Nanobody substitutions against a ribonuclease P protein

The target is the ribonuclease P protein component from the Nitrospinae/Tectomicrobia group: MRIRRGAEFALVLRKGRKRGNPLFTLHILRTEGAAVRLGVIASRGAGGAVQRNRAKRLLREAFRRLRPGLPPGLDMVAVAKRPLAEAGLSDVEGALRDALDRSGR

The starting binder is a nanobody (VHH) of 121 residues: QVQLQESGGGLVQPGGSLRLSCAASGFDSSLKWQSWVRQAPGEGREWVSTIITGSGGAYYADSVEGRFTIARDNVKNTLYLLMDSLKSDDTAVYYCARSPTPNPFSPDAYWGQGTQVTVSS

The two are predicted to dock like this:
Amino acid sequence: MRIRRGAEFALVLRKGRKRGNPLFTLHILRTEGAAVRLGVIASRGAGGAVQRNRAKRLLREAFRRLRPGLPPGLDMVAVAKRPLAEAGLSDVEGALRDALDRSGR
Amino acid sequence: QVQLQESGGGLVQPGGSLRLSCAASGFDSSLKWQSWVRQAPGEGREWVSTIITGSGGAYYADSVEGRFTIARDNVKNTLYLLMDSLKSDDTAVYYCARSPTPNPFSPDAYWGQGTQVTVSS
Repeated sequence: MRIRRGAEFALVLRKGRKRGNPLFTLHILRTEGAAVRLGVIASRGAGGAVQRNRAKRLLREAFRRLRPGLPPGLDMVAVAKRPLAEAGLSDVEGALRDALDRSGR
Repeated sequence: QVQLQESGGGLVQPGGSLRLSCAASGFDSSLKWQSWVRQAPGEGREWVSTIITGSGGAYYADSVEGRFTIARDNVKNTLYLLMDSLKSDDTAVYYCARSPTPNPFSPDAYWGQGTQVTVSS
């Protein structure tokens, strides 16, 4: 299975800085490389299969829109919450931007 | 034009309880997402809890789940945060917010002035 991928998620979840909102919790870990990566977790808490697939798609699309403006060396994991599947893309993008920006560390 | 006014903050010992209130004046049915957000000294803003008018779903940050309860009184148009088992890490200014989207950090959200909660022996 993807034990190596599981270890990467676990590291970010354990060591990353957390930023929560009603749509998701974002874990952010600075890395030495140049890559900017997003993993998405949508468990049963995020809804049924349709809702979970939509949550993943929204987060990945929002990330794609924001990625050009991000500094290098970021590993991130977003843990979806139930309201995410009911949100619009602009809401998800705004929440992701706020989590990455600015109000603090 | 909506105005929000928090109250109920204060000094409490670790393990103690507080109830915060947020009275809303003015009406805007589009502002159905109601949130608590807090800011500790030297920290960024931290989302605490959200409830949605109508469907009634309630959501909590991991750091407070099981200890805090968000509730609303539709008659009084008042949002509450019941805080139990308080810890020093809960020390912060607590703000309520109402927004037309699930994101309380949106520019379309309305915020109150905040109420101080201090957890100290």

The site on the target spans strand residues K18, G20 and N21, loop residues P22, L23, K81 and A87, and helical residues R82, P83, E86, D91, G94, A95 and D98. Numbering is sequential along each chain and follows no antibody scheme.

All structures and outcomes here are computed predictions, plausible but untested by experiment. Each round makes a substitution in the template, which is the best design so far and initially the starting nanobody.

Round 1. The binder's Y59, in CDR2, rests against target P83. What does Y59R do? Prediction: The variant is less likely to bind, by the model, and is set aside. No reliable pose emerges, so its contacts are unknown. An aromatic ring probably suits the proline better than a flexible, charged chain does.

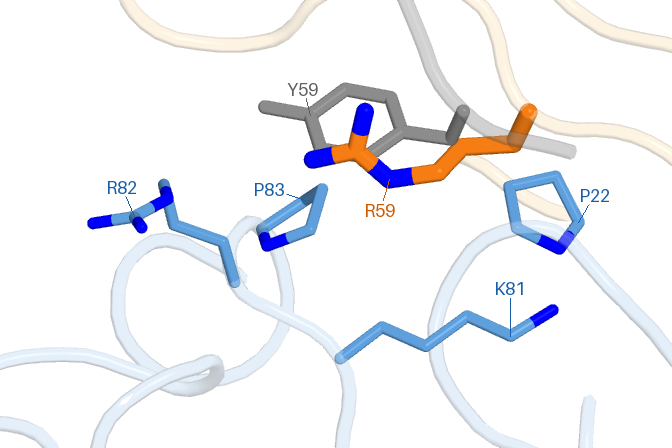
Y59R is shown with target P22, K81, R82 and P83, with the old side chain in gray, the new one in orange and target residues in blue. Throughout, dashed lines are the polar contacts of just the one model drawn; only those that persist from model to model count as bonds in the text.

Round 2. W33 in the binder's CDR1 also lies against target P83. How does W33M fare? Prediction: It scores below the template, and the model cannot place the binder with confidence. Methionine is hydrophobic too, but presumably cannot replace the broad, flat face of tryptophan.

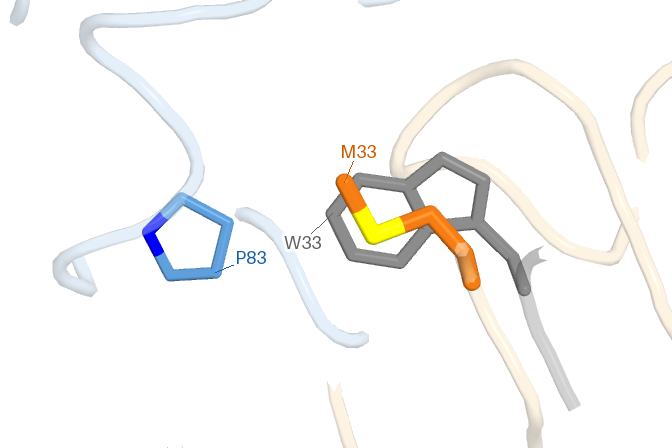
W33M is shown with target P83.

Round 3. The binder's framework residue T50 touches target P22. What follows from T50V? Prediction: The design scores about level with the template, which keeps threonine. Valine, similar in shape, still meets P22. Binder W33 and P102 gain contact with target E86, and binder Y59 with target R82. Meanwhile, target D98 loses its salt bridge to R45 and its contact with F105, and target A95 parts from N103. These gains and losses may cancel.

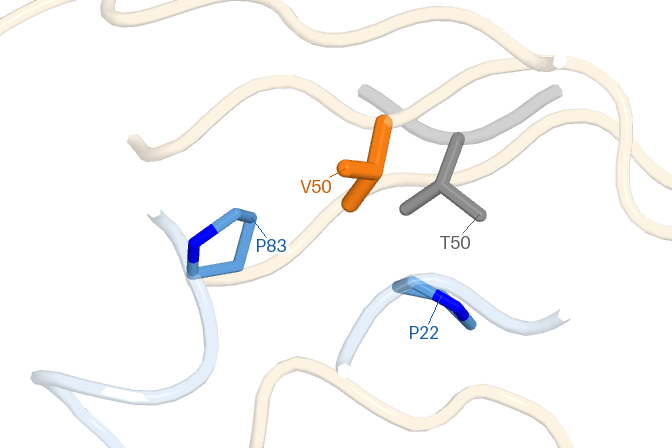
T50V is shown with target P22 and P83.

Round 4. In CDR3, the binder's P102 sits against target L23. What happens with P102K? Prediction: The variant is expected to be a weaker binder, and its pose is uncertain. Lysine removes proline's backbone constraint and puts a charge beside a leucine, either of which could be costly.

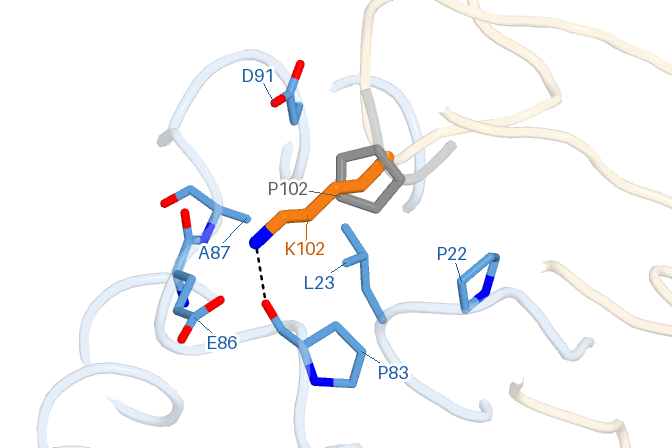
P102K is shown with target P22, L23, P83, E86, A87 and D91.

Round 5. Return to binder T50, beside target P22. What does T50W bring? Prediction: The modelled interface deteriorates, leaving no dependable pose. The bulky indole may not fit where the framework meets P22.

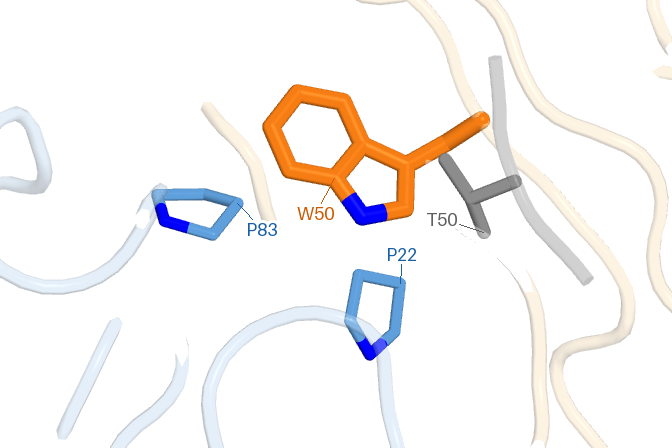
T50W is shown with target P22 and P83.

Round 6. Binder P102 has a hydrophobic neighbour in target L23. How does P102F compare? Prediction: It scores below the template, with no clear placement on the target. Since an uncharged replacement also loses, proline's compact shape or rigidity seems to matter more than hydrophobicity alone.

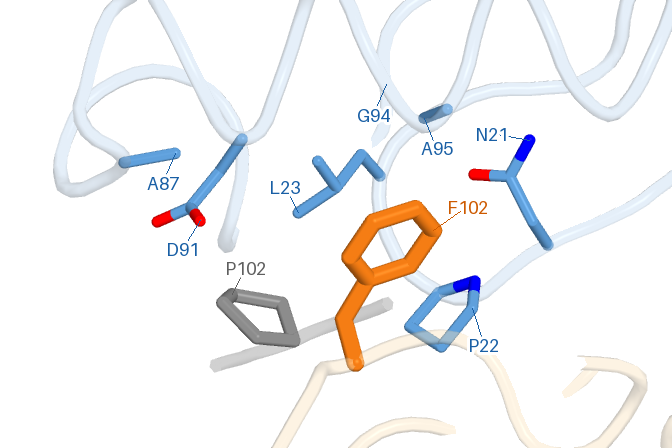
P102F is shown with target N21, P22, L23, A87, D91, G94 and A95.

Round 7. Another proline in the binder's CDR3, P104, contacts target P22. What is the effect of P104V? Prediction: The predicted affinity is far higher, and P104V enters the template. Valine itself makes no consistent contact with the target. Binder W33 now reaches target P22 and binder P102 reaches target D91, while the R45 salt bridge to target D98 and the N103 packing against target A95 are lost. These exchanges do not readily explain so large a gain. Perhaps freeing the backbone here lets the loop settle more favorably.

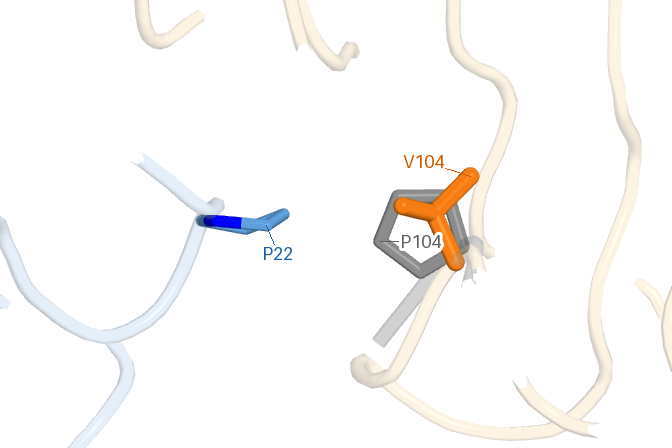
P104V is shown with target P22.

Round 8. In the new template, binder P102 touches target L23 and D91. Where does P102L lead? Prediction: The design is far less likely to bind, by the model, and yields no trustworthy pose. Like lysine and phenylalanine, leucine is larger than proline and leaves the backbone freer, which may disturb the loop.

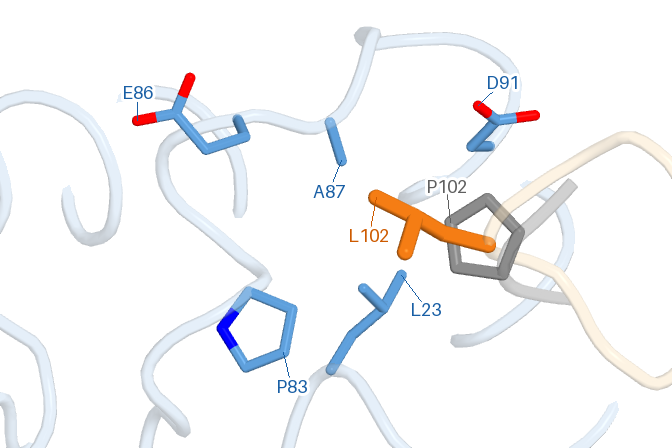
P102L is shown with target L23, P83, E86, A87 and D91.

Round 9. The binder's P100, also in CDR3, has no lasting contact with the target. What comes of P100K? Prediction: The predicted affinity is essentially unchanged, and the template stays. Lysine finds no regular partner either, suggesting that this position contributes little directly.

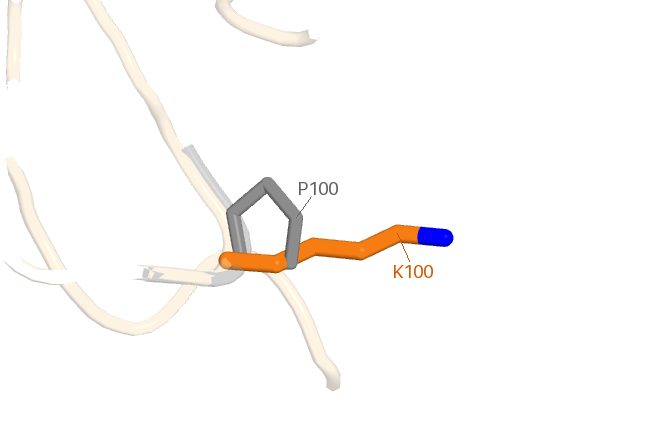
P100K is shown with no target residue near enough to draw.

Round 10. F105 in the binder's CDR3 lies against the target's D98 and R102. What does F105Q change? Prediction: The variant is about as likely to bind, by the model, and is not adopted. Glutamine keeps the contact with D98 but not with R102, so the aromatic ring appears dispensable.

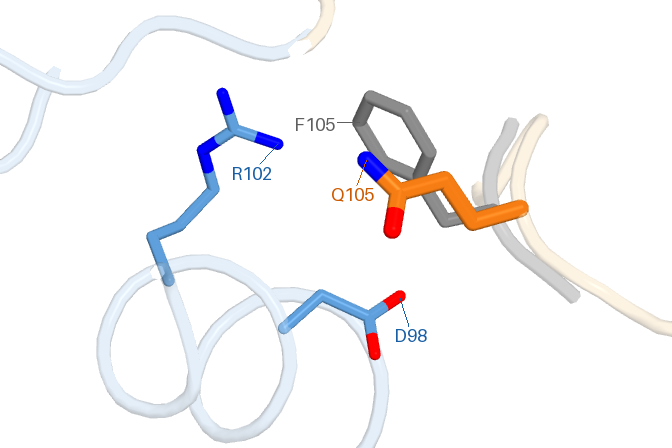
F105Q is shown with target D98 and R102.

Round 11. With binder F105 still against target D98 and R102, what about F105I? Prediction: It scores alongside the template, which remains as it is. Isoleucine has no persistent target contact, while binder V104 picks up target P22. Either that compensates or the packing at position 105 is worth little.

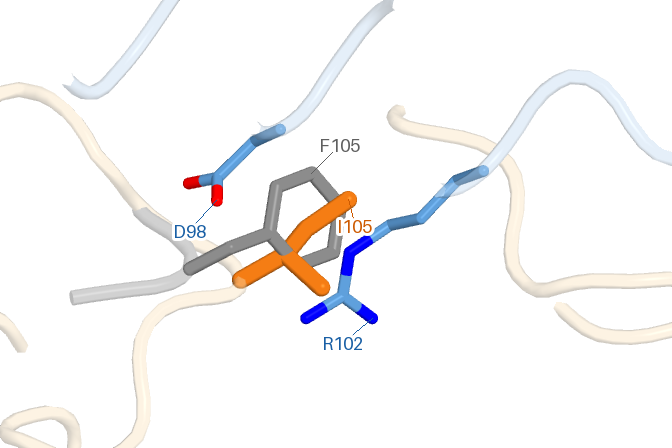
F105I is shown with target D98 and R102.

Round 12. Target D98 and R102, the neighbours of binder F105, carry opposite charges. How does F105D turn out? Prediction: A much weaker binder is expected. Aspartate forms a salt bridge with R102 but also sits close to the negative D98. Given that neutral replacements are tolerated, repulsion probably outweighs the new bridge.

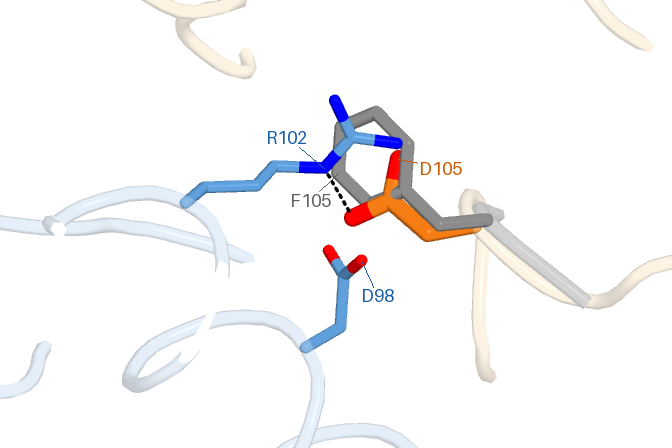
F105D is shown with target D98 and R102.

Round 13. Consider binder P102 again, in contact with target L23 and D91. What results from P102Y? Prediction: The design scores far below the template, and its position on the target is unresolved. Charged, aliphatic and aromatic replacements all lose, consistent with a need for proline's small, rigid ring.

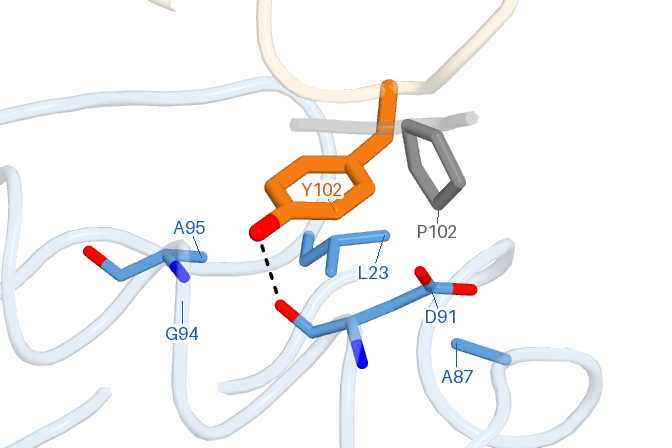
P102Y is shown with target L23, A87, D91, G94 and A95.

Round 14. N103 in the binder's CDR3 only grazes target D91, G94, A95 and D98. What should we expect of N103D? Prediction: The predicted affinity is lower. Although binder V104 gains contact with target P22, the new carboxylate lies near target D98. As at position 105, repulsion between like charges is the likely cause.

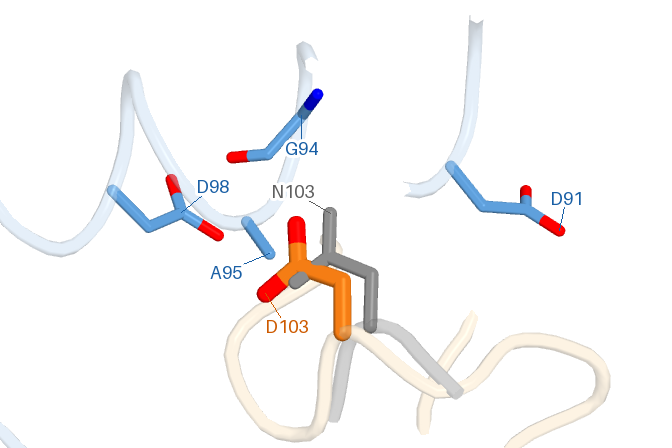
N103D is shown with target D91, G94, A95 and D98.

Round 15. Binder N103 still just brushes that stretch of target helix, from D91 to D98. What does N103Y do? Prediction: The modelled interface improves, and N103Y joins P104V in the template. Tyrosine lies along target D91, G94, A95 and D98, hydrogen bonding to D98 and to the backbone of G94. The small glycine and alanine probably leave room for a ring to approach the helix.

Elsewhere, binder K32 forms a salt bridge with target E86, W33 also meets E86, and binder P102 meets target P83. In exchange, W33 leaves target P22, P102 leaves target D91 and F105 leaves target D98.

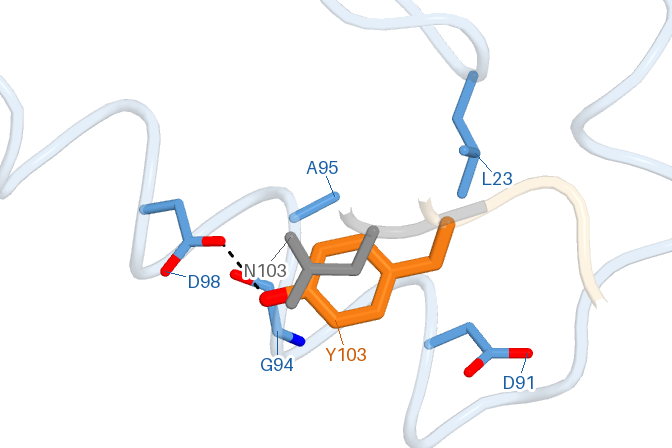
N103Y is shown with target L23, D91, G94, A95 and D98.

Round 16. The binder's I52, in CDR2, makes no sustained target contact. How does I52R fare? Prediction: This design is expected to be a stronger binder and becomes the template. Arginine lies against target E86 and forms a salt bridge with it, while binder K32 gives up its own bridge to that residue. The benefit may come from arginine offering both packing and a better placed positive charge.

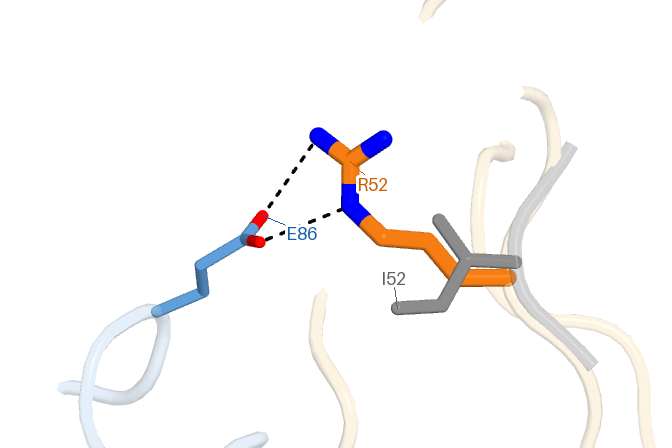
I52R is shown with target E86.

Round 17. Binder Y103 covers target D91, G94, A95 and D98, with hydrogen bonds to G94 and D98. What happens with Y103L? Prediction: The variant is less likely to bind, by the model. Leucine still touches D91, G94 and A95, but loses D98 and the hydrogen bonds. Binder W33 and R52 also stop packing against target E86, and binder P102 against target P83. Hydrophobic contact alone seems unable to replace tyrosine's reach and hydroxyl.

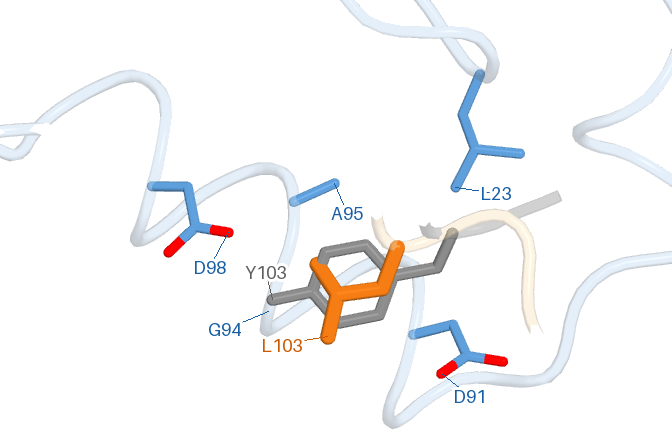
Y103L is shown with target L23, D91, G94, A95 and D98.

Round 18. Starting from the same binder Y103, packed and hydrogen bonded along the target helix, what does Y103G give? Prediction: It scores below the template, so tyrosine stays. Glycine makes only glancing contact with target L23 and D91. Binder R45 gains a salt bridge to target D98 and a backbone hydrogen bond with target R102, and binder F105 returns to D98. These additions apparently fall short of what the tyrosine supplies.

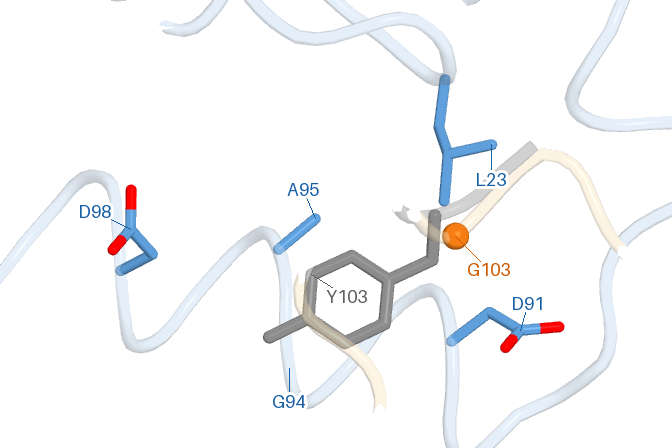
Y103G is shown with target L23, D91, G94, A95 and D98.

Round 19. Binder T50 continues to rest on target P22. What is the effect of T50L? Prediction: There is no appreciable change in predicted affinity, and threonine is retained. Leucine touches target P83 as well as P22, while binder W47 loses contact with target G20. The position seems to accept moderately sized side chains without profiting from extra hydrophobicity.

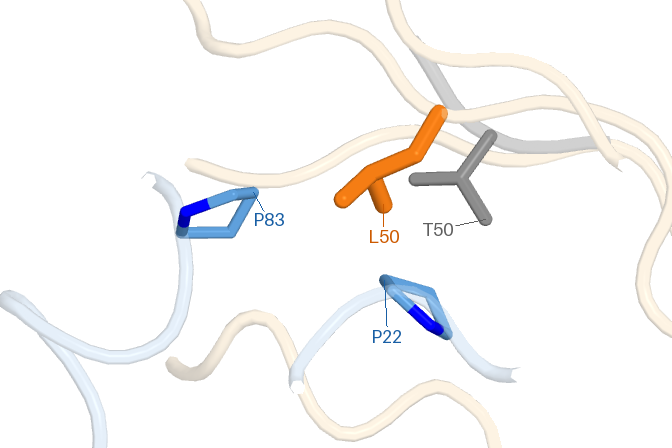
T50L is shown with target P22 and P83.

The best design overall carries I52R+N103Y+P104V. It scores far above the starting nanobody, and its interface is modelled with confidence.

Its sequence is: QVQLQESGGGLVQPGGSLRLSCAASGFDSSLKWQSWVRQAPGEGREWVSTIRTGSGGAYYADSVEGRFTIARDNVKNTLYLLMDSLKSDDTAVYYCARSPTPYVFSPDAYWGQGTQVTVSS

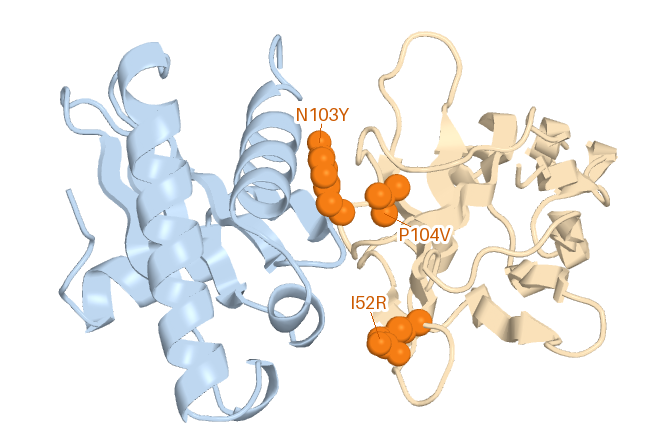
The whole final complex is shown with the target in pale blue, the binder in pale orange and the side chains of I52R+N103Y+P104V as orange spheres.

What, then, does this target want from a binder? Along its acidic surface, the predictions favor tyrosine at binder position 103, lying over target G94 and A95 and hydrogen bonding to G94 and D98, and arginine at position 52, paired with target E86. In CDR3 they favor keeping the compact P102, which nestles among target L23, P83, E86 and A87, but prefer valine to proline at position 104, probably for reasons of loop shape.

Around target P83, the predictions favor the binder's aromatic W33 and Y59, with a modest side chain at position 50 against target P22. The modelled interface also includes binder W47 against target G20, N21 and P22, binder D62 in a salt bridge with target K18, and binder T101 hydrogen bonded to target D91, although no round tests these. Binder position 100 tolerates lysine, and position 105 tolerates glutamine or isoleucine.

The predictions argue against negative charge at binder positions 103 and 105 near target D98, a side chain as bulky as tryptophan at 50, larger replacements for P102, and the loss of the aromatic rings at 33, 59 and 103.